# Interface edits in a nanobody designed against a TlpA family protein disulfide reductase

Target, a TlpA family protein disulfide reductase from Taibaiella (possibly a single domain): MKKLCFLVFVFSLLAAGSSRAQNIASYAADDLNKRTSGKDTIYIVNFWATWCIPCVKELPAFNKVQEAYKDRPVKVILVSFDFKEQYPDKLSAWVRKKQLKPEVAWFNETNPTLYIPKLAPEWEGGLPATILINNTTGERLVKAKEITFEELKTWIDKQL

Starting nanobody binder, numbered sequentially along the chain: QVQLVESGGGLAKPGGSLRLSCVATGTRLFVFRLGWYRQAPGKDRELVAEISVLGKTNYADSVKGRFTISRDDAKNAVYLQMSDLKSEDTAVYYCNIRNDGPPPGKDDEYDYWGQGTRVTVSS

Computed backbone of the complex, before any changes:
């Protein structure tokens, strides 16, 4: 009698815990803000989509940052604006095919008037965009256009 | 592939109204500045109206008070409500998407156009 109750309870807890551990997390604006709130880490947050030609052209720069700073307190997060129907399976396959190394998240927002003030009020909403964050100094920079590896490196090195 | 499909053009009388629609596929409109342009025979294409990501509008002087641009990001669509139509409004109307980019450094990296819808205002 005791063994049957324990098995059912343990199995449902493990299933609930495991269901949220996916390759690509789904973030609302508040989730992204919480993810990037660390004070001992420099955050490089890039907004992109697979259908955004200039976004895709700049992605290699973020792979380079991930490699160049792999042993430093620098975190790159690639936040996808792809369609809900492509999340998670098609987006995950695309990310693997392109060998994107940084963390990828899917952005679960569709109303810029609600999410832009939460993320970066100076951002006018277009893609590509990159938010550079140092919570220790309070420095933030929003680059609302393509960004190069050299621009990223220059900003990061000033923070370290 | 990105596609923009205009509809709602046609023949109107002076003082009449038309509503143009543009529906996008292969992209998400809510991250772009949206616009309506027009080209009359023998003239250059000109801005009619535009609406930013955050909903700020800009109109050509010739259409202020008569035309209204709007966006429905849930339907992936942009509209032009045209009222008090005049013969000089006769043109092919094109919808456009573009980045909210910096001023004229001429970086038009993402700039898509529809095929156009004809509006004719006959006296």
């Amino acid at each position: 009698m005791k063994k049957l109750c324990f098995l059912v309870f343990v199995f449902s807890l493990l299933a609930a815990g495991s269901s949220r551990a996916q390759n690509i997390a789904s973030y609302a604006a508040d989730d992204l803000n919480k993810r990037t709130s660390g004070k001992d880490t420099i955050y490089i947050v890039n907004f992109w989509a697979t259908w955004c030609i200039p976004c895709v052209k700049e992605l290699p720069a973020f792979n380079k940052v991930q490699e160049a700073y792999k042993d430093r307190p620098v975190k790159v997060i690639l936040v996808s604006f792809d369609f809900k129907e492509q999340y998670p399976d098609k987006l995950s396959a695309w990310v693997r095919k392109k060998q994107l190394k940084p963390e990828v998240a899917w952005f679960n927002e569709t109303n810029p008037t609600l999410y832009i003030p939460k993320l970066a009020p100076e951002w006018e909403g277009g893609l590509p965009a990159t938010i550079l964050i140092n919570n220790t100094t309070g420095e933030r920079l929003v680059k609302a256009k393509e960004i190069t590896f050299e621009e990223l490196k220059t900003w990061i090195d000033k923070q370290l | 592939q990105v596609q923009l499909v205009e509809s709602g053009g046609g023949l109107a009388k002076p003082g009449g109204s038309l509503r143009l629609s543009c529906v996008a596929t292969g992209t998400r409109l809510f991250v772009f500045r949206l616009g309506w342009y027009r080209q009359a025979p023998g003239k250059d294409r000109e801005l009619v109206a535009e609406i930013s990501v955050l909903g700020k509008t800009n109109y050509a002087d010739s259409v202020k008070g008569r035309f209204t641009i709007s966006r429905d990001d849930a339907k992936n669509a942009v509209y032009l409500q045209m009222s008090d139509l005049k013969s000089e409004d006769t043109a092919v109307y094109y919808c456009n998407i573009r980045n909210d980019g910096p001023p004229p450094g001429k970086d038009d990296e993402y700039d898509y156009w529809g095929q156009g819808t004809r509006v004719t205002v006959s006296s």

All structures and outcomes reported here were computed, and none rests on a measurement of binding.

## 1. Variant at positions 32 and 53

The binder received two edits, phenylalanine 32 to tyrosine in CDR1 and valine 53 to threonine in CDR2, which together were predicted to be deleterious. In the starting design, which served as the reference, Phe32 lay against target Trp51, and Val53 against target Pro112 and Gly125. The variant could not be placed on the target with confidence, so its contacts were unknown. Each edit introduced a hydroxyl group at a nonpolar contact, which can be costly if the group finds no hydrogen-bond partner, but their effects could not be separated. Neither was kept.

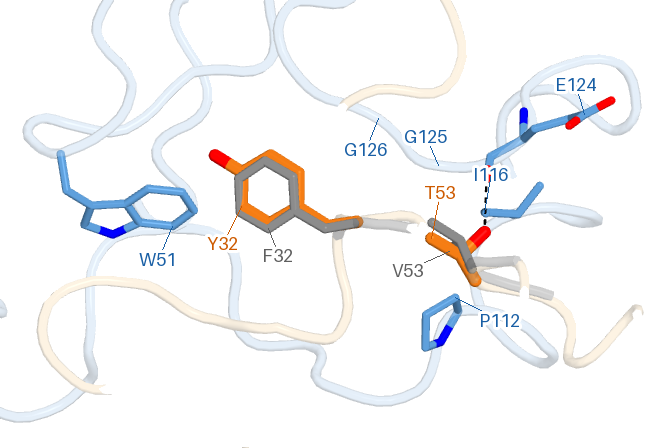
Valine 53 to threonine and phenylalanine 32 to tyrosine near target Trp51, Pro112 and Gly125, with old side chains in gray, new ones in orange and target residues in blue. Each close-up shows one of several predicted models, with close polar atoms joined by dashes; the text goes by what most predictions agree on, which may be fewer bonds.

## 2. Variant at position 31

Changing valine 31 to alanine in CDR1 made the nanobody less likely to bind, by the model. Val31 had nestled among Trp51, Phe81 and Leu127, a hydrophobic cluster formed by target loops. No reliable complex was obtained with alanine. The loss of two methyl groups probably left this cluster underfilled, and valine was retained.

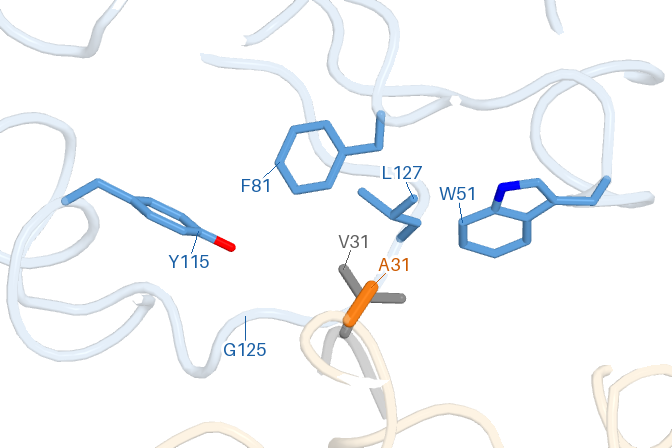
Valine 31 to alanine, with target Trp51, Phe81 and Leu127.

## 3. Variant at positions 28 and 32

Arginine 28 to valine and phenylalanine 32 to leucine, both in CDR1, were predicted to be deleterious as a pair. In the reference, Arg28 rested on target Trp51 and Phe83 and formed a hydrogen bond to the backbone of target Asp82, while Phe32 also touched Trp51. Arginine can lie along aromatic rings and still donate hydrogen bonds from its tip, whereas valine has neither the reach nor the polar group. Leucine, for its part, removed a ring from beside Trp51. Either loss might have explained why the variant had no dependable pose, and both edits were discarded.

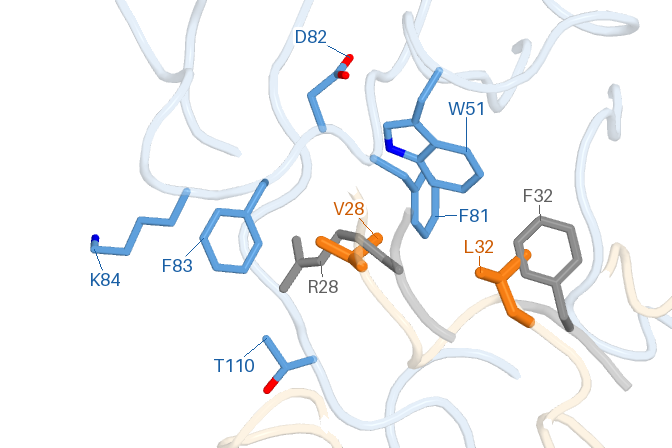
Arginine 28 to valine and phenylalanine 32 to leucine, with target Trp51, Asp82 and Phe83.

## 4. Variant at positions 26 and 32

The combination of glycine 26 to serine and phenylalanine 32 to tyrosine in CDR1 was predicted to be neutral. Serine only grazed target Trp51 and Phe83, as glycine had, and Tyr32 preserved the contact with Trp51. A new hydrogen bond joined the backbones of binder Val31 and target Gly126, without evident benefit. The tolerance of Tyr32 here suggested that Thr53 had been the likelier liability in variant 1, although that edit was not examined alone. The reference was unchanged.

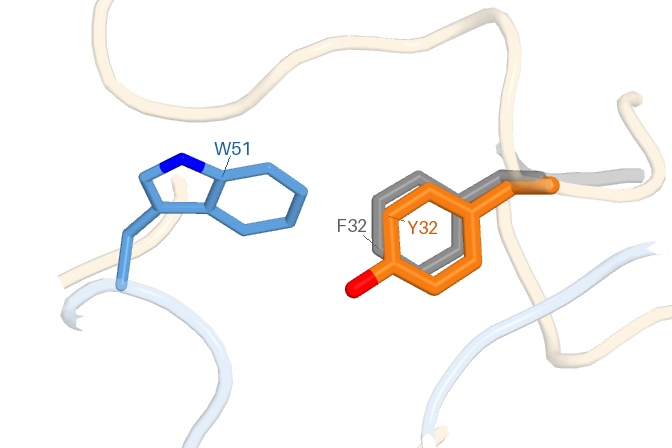
Phenylalanine 32 to tyrosine beside target Trp51.

## 5. Variant at position 99

With asparagine 99 to arginine in CDR3, the nanobody was more likely to bind, by the model. Both side chains formed a hydrogen bond to the backbone of target Leu127, so the contacts did not account for the gain. The longer, positively charged arginine may have suited the surroundings, which included target Glu146. This variant became the reference.

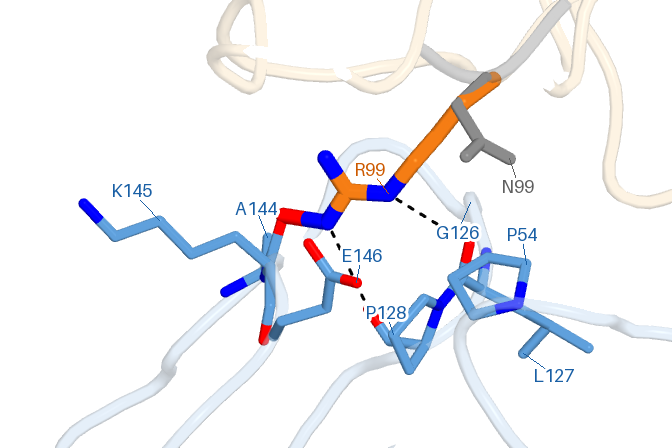
Asparagine 99 to arginine, with target Leu127, Pro128 and Glu146.

## 6. Variant at position 101

Glycine 101 to arginine, also in CDR3, was predicted to be deleterious. Gly101 had made a hydrogen bond to target Glu124 through its backbone. Arginine instead lay against Glu124 and formed a salt bridge with it, but the salt bridge between binder Glu109 and target Lys57 disappeared. Glycine permits backbone conformations that other residues disfavor, so replacing it may have reshaped the loop at a cost that the new charge pair did not repay. Gly101 was retained.

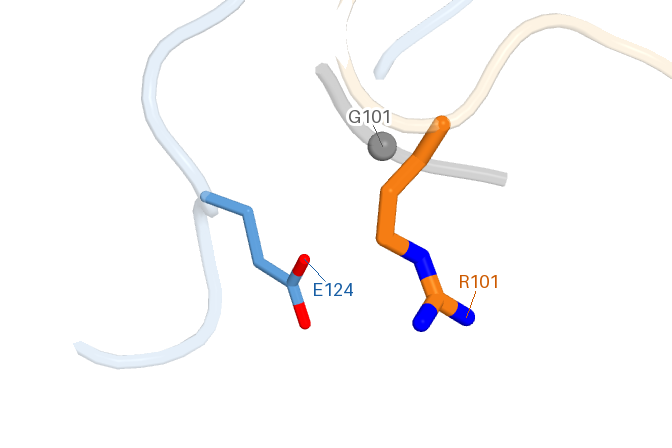
Glycine 101 to arginine next to target Glu124.

## 7. Variant at positions 28 and 99

Arginine 28 to isoleucine in CDR1, made together with arginine 99 to lysine in CDR3, was predicted to be strongly deleterious. In the reference, Arg28 contacted target Trp51 and Phe83 and hydrogen-bonded to the backbone at target Phe81 and Asp82, while Arg99 bonded to the backbone of target Leu127. The model found no convincing pose for the variant. An isoleucine side chain cannot form hydrogen bonds, and lysine keeps the charge of arginine but lacks its broad, planar donor group. Both backbone attachments may therefore have suffered, and neither edit was adopted.

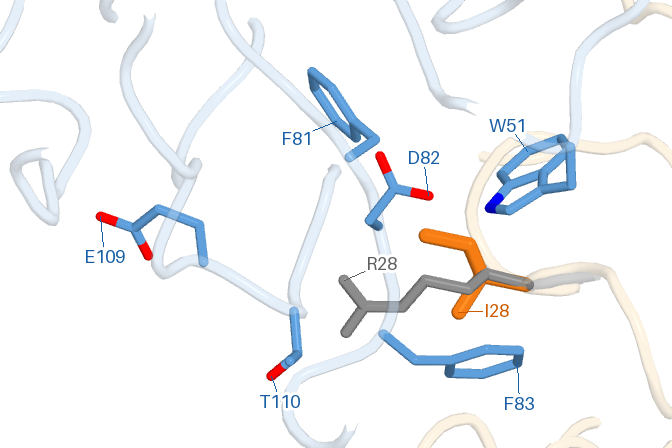
Arginine 28 to isoleucine, with target Trp51, Phe81, Asp82 and Phe83.

## 8. Variant at position 54

The CDR2 edit leucine 54 to phenylalanine left the nanobody much less likely to bind, by the model. Leu54 had fitted against Pro112, Thr113 and Ile116 on a target helix, and the variant yielded no trustworthy complex. Because both residues are hydrophobic, shape was the probable cause: a larger, rigid ring may not have fitted the surface that accommodated branched leucine. The reference kept Leu54.

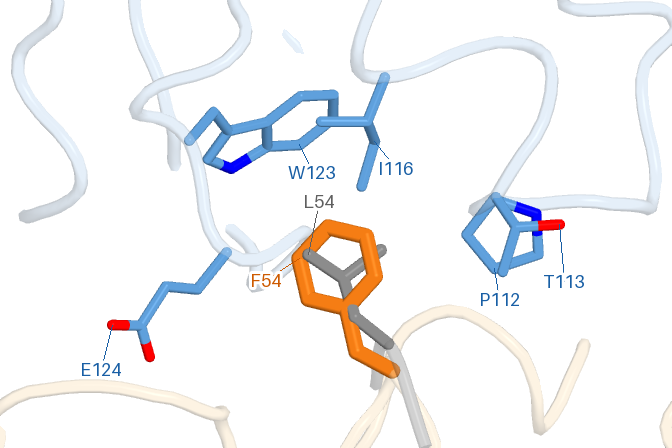
Leucine 54 to phenylalanine, with target Pro112, Thr113 and Ile116.

## 9. Variant at position 30

Phenylalanine 30 to isoleucine in CDR1 was predicted to be beneficial. Phe30 had touched target Phe81, Thr110, Pro112 and Tyr115, of which Ile30 retained only Thr110 and Pro112. Binder Arg28 also lost its hydrogen bond to the backbone of target Asp82. These losses offered no direct explanation for the gain, although a smaller side chain might have let CDR1 settle with less strain. Ile30 was carried forward in the new reference.

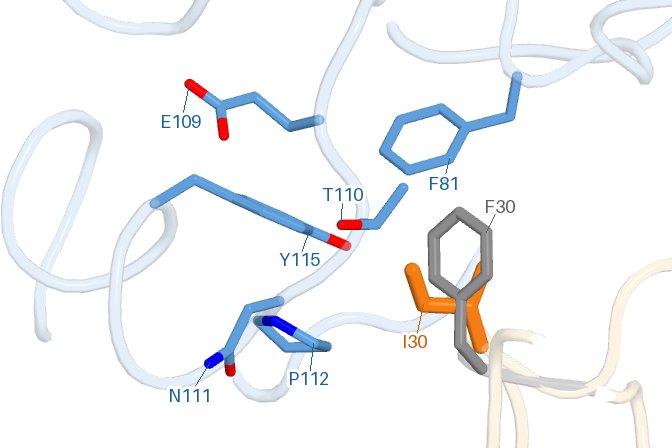
Phenylalanine 30 to isoleucine, with target Phe81, Thr110, Pro112 and Tyr115.

## 10. Variant at position 31

Valine 31 to phenylalanine in CDR1 was predicted to be highly deleterious. The valine had remained lodged among target Trp51, Phe81 and Leu127, whereas the position of the variant on the target was uncertain. Taken with variant 2, this suggested a site of restricted size, which alanine underfilled and phenylalanine overcrowded. The edit was dropped.

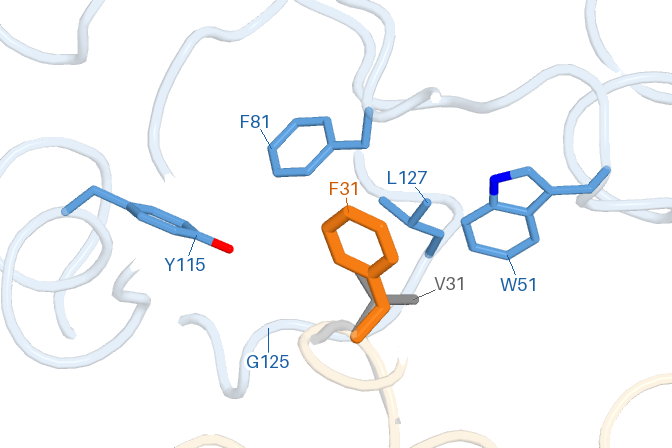
Valine 31 to phenylalanine, with target Trp51, Phe81 and Leu127.

## 11. Variant at positions 26 and 30

A variant carrying glycine 26 to alanine and isoleucine 30 to tyrosine, both in CDR1, was far less likely to bind, by the model. Ala26 stayed at the margin, brushing target Phe83 as well as Trp51. Tyr30 added target Phe81 and Tyr115 to the Thr110 and Pro112 contacts of isoleucine, and hydrogen-bonded to the backbone of target Glu109. Binder Arg28 gained packing against target Phe81 and Asp82 and recovered its bond to the Asp82 backbone.

The richer contacts did not explain the outcome. As in variant 9, the design with an aromatic residue at position 30 was the less favored, possibly through crowding, but a contribution from Ala26 could not be excluded. The reference stood.

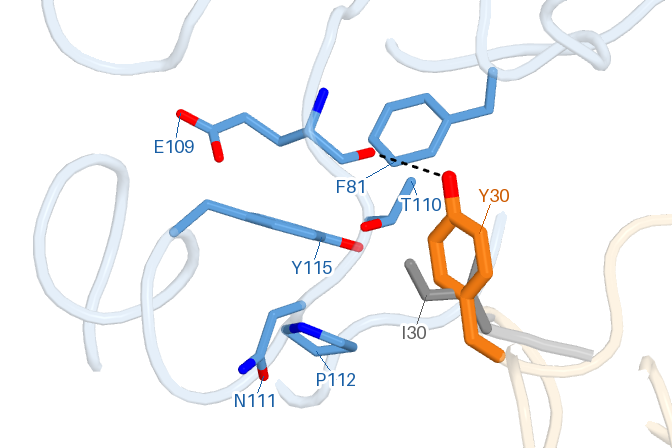
Isoleucine 30 to tyrosine, with target Phe81, Glu109, Thr110, Pro112 and Tyr115.

## 12. Variant at positions 28 and 109

The binder edits arginine 28 to tyrosine in CDR1 and glutamate 109 to tyrosine in CDR3 were jointly predicted to be deleterious. Tyr28 gave up target Trp51 and the bond to the Phe81 backbone, lying instead along target Asp82, Phe83 and Lys84 and bonding to the Lys84 backbone. Binder Glu109 had touched target Ile53 and paired with Lys57, but Tyr109 made no lasting contact.

Elsewhere, binder Val2 packed against target Trp51, binder Thr27 hydrogen-bonded to it, and binder Arg99 packed against target Leu127. These gains apparently did not offset the rearrangement at position 28, the lost salt bridge, or both. Neither edit was retained.

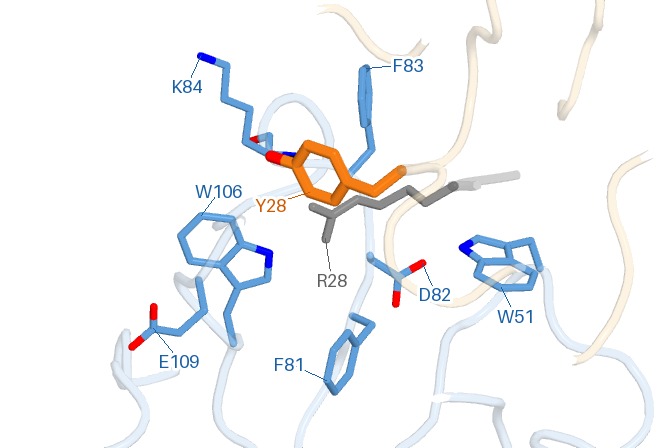
Arginine 28 to tyrosine, with target Trp51, Phe81, Asp82, Phe83 and Lys84.

## 13. Variant at positions 32 and 56

Phenylalanine 32 to tyrosine in CDR1 was combined with lysine 56 to arginine in CDR2, and the pair was predicted to be beneficial. Tyrosine lay against target Trp51 just as phenylalanine had, and neither residue at position 56 engaged the target consistently. The contact gained was elsewhere, a hydrogen bond from binder Tyr110 to target Lys57. The effect thus appeared indirect and could not be assigned to either edit. Both entered the reference.

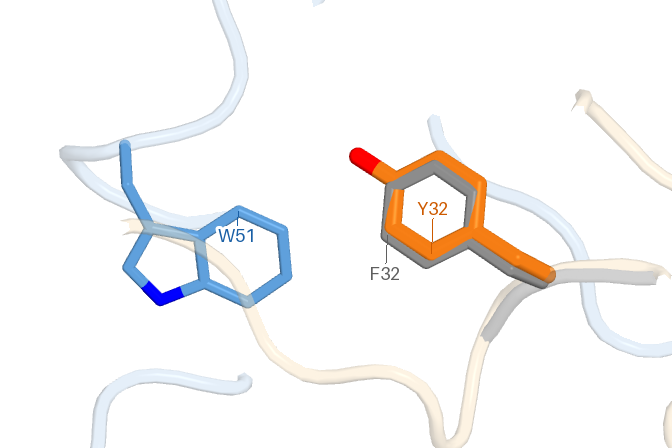
Phenylalanine 32 to tyrosine, shown with target Trp51.

## 14. Variant at positions 28 and 31

Arginine 28 to leucine with valine 31 to leucine, both in CDR1, was predicted to be strongly deleterious. The edits affected two residues that contacted target Trp51, and no credible pose emerged. Leu28 could not reproduce the hydrogen bond from arginine to the backbone of target Phe81, and Leu31 may have been too long for the space among target Trp51, Phe81 and Leu127. Both readings agreed with earlier variants, but the effects were not separable. The edits were set aside.

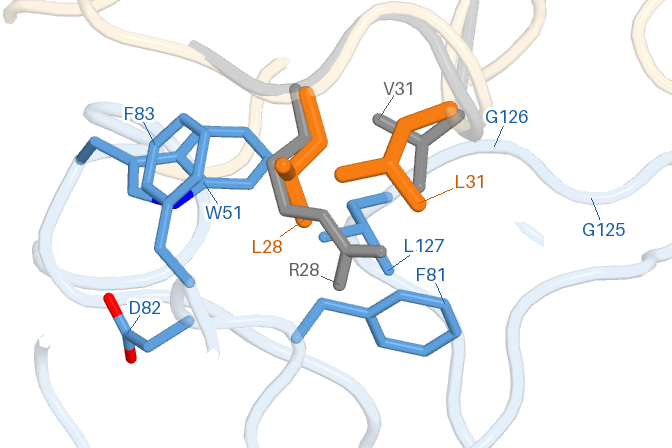
Valine 31 to leucine and arginine 28 to leucine, with the variant laid onto the earlier design's pose near target Trp51, Phe81, Phe83 and Leu127.

## 15. Variant at position 111

After aspartate 111 to asparagine in CDR3, the nanobody was about as likely to bind as the reference, by the model. Neither side chain maintained contact with the target, which probably explained why removing the charge mattered little. The neighboring binder Tyr110 exchanged its packing against target Ile53 and its hydrogen bond to Lys57 for a hydrogen bond to target Glu146. Asp111 was kept.

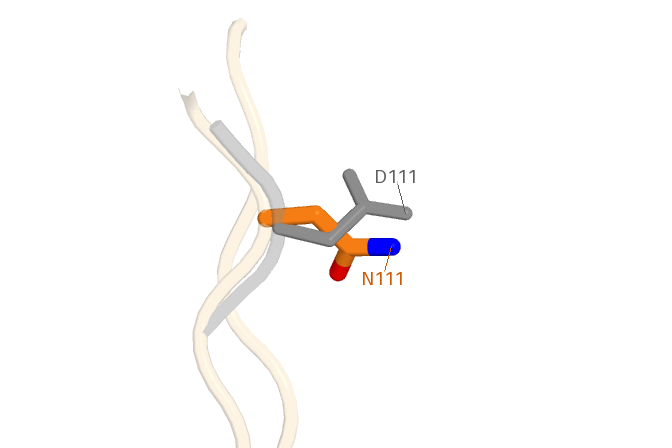
Aspartate 111 to asparagine, with no target residue close enough to be drawn.

## 16. Variant at positions 100 and 102

Two CDR3 edits, aspartate 100 to proline and proline 102 to alanine, were together predicted to be beneficial. Asp100 had placed a negative charge close to target Glu124, whereas uncharged Pro100 packed against Glu124 and Gly126. Position 102 had no persistent target contact before or after, and binder Tyr32 lost its contact with target Trp51. Relief of charge repulsion was a plausible explanation, though moving a proline within the loop could also have altered its shape, and neither edit was isolated. Both were carried forward.

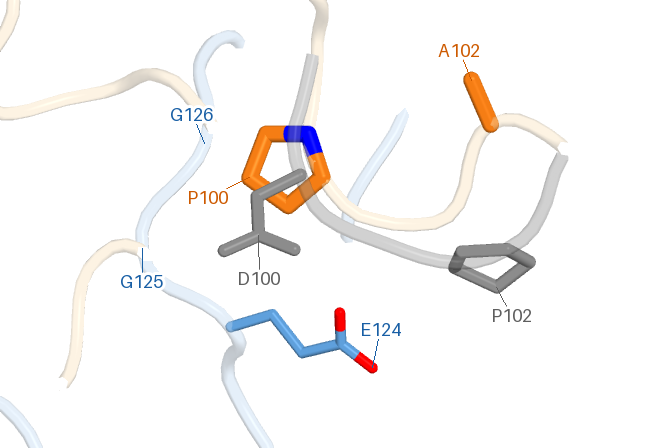
Aspartate 100 to proline and proline 102 to alanine, with target Glu124, Gly125 and Gly126.

## Final design and preferences of the target

Variant 16 was the best design overall and had this sequence: QVQLVESGGGLAKPGGSLRLSCVATGTRLIVYRLGWYRQAPGKDRELVAEISVLGRTNYADSVKGRFTISRDDAKNAVYLQMSDLKSEDTAVYYCNIRRPGAPPGKDDEYDYWGQGTRVTVSS

It differed from the starting nanobody at Ile30, Tyr32, Arg56, Arg99, Pro100 and Ala102. By the model, it was far more likely to bind, and its interface was predicted with confidence. In this complex, binder Arg99 formed a salt bridge with target Glu146, and binder Ile30 reached target Phe81 in addition to Thr110 and Pro112.

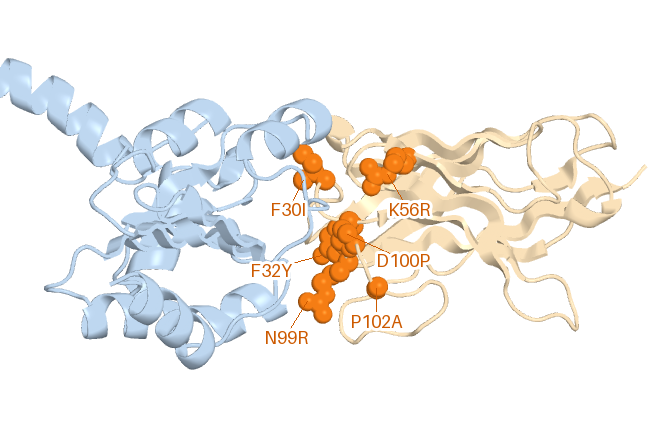
The whole final complex, with the target in pale blue, the binder in pale orange and side chains that differ from the start as orange spheres.

At the hydrophobic target loops around Trp51, Phe81, Phe83 and Leu127, the predictions favored a close fit from CDR1. This meant valine at binder position 31, isoleucine at 30, and Thr27 against Trp51. They also favored arginine at 28, able both to lie on aromatic rings and to bond to the target backbone, although it was only ever replaced alongside another edit. At the target helix bearing Pro112, Thr113 and Ile116, the preferred binder side chains were branched and aliphatic, Val53 and Leu54.

In CDR3, the favored design complemented the target's charges, with Arg99 opposite Glu146, Glu109 opposite Lys57, and uncharged Pro100 followed by Gly101 beside Glu124. Binder Tyr110 covered target Ile53 and Pro54 and hydrogen-bonded to Lys57.

The predictions argued against aromatic rings at binder positions 30, 31 and 54, against shrinking Val31 or replacing Gly101 with arginine, and, less certainly, against a polar residue at 53 or an acidic one at 100. Overall they favored side chains matched to this target in size and charge over those that merely added contacts.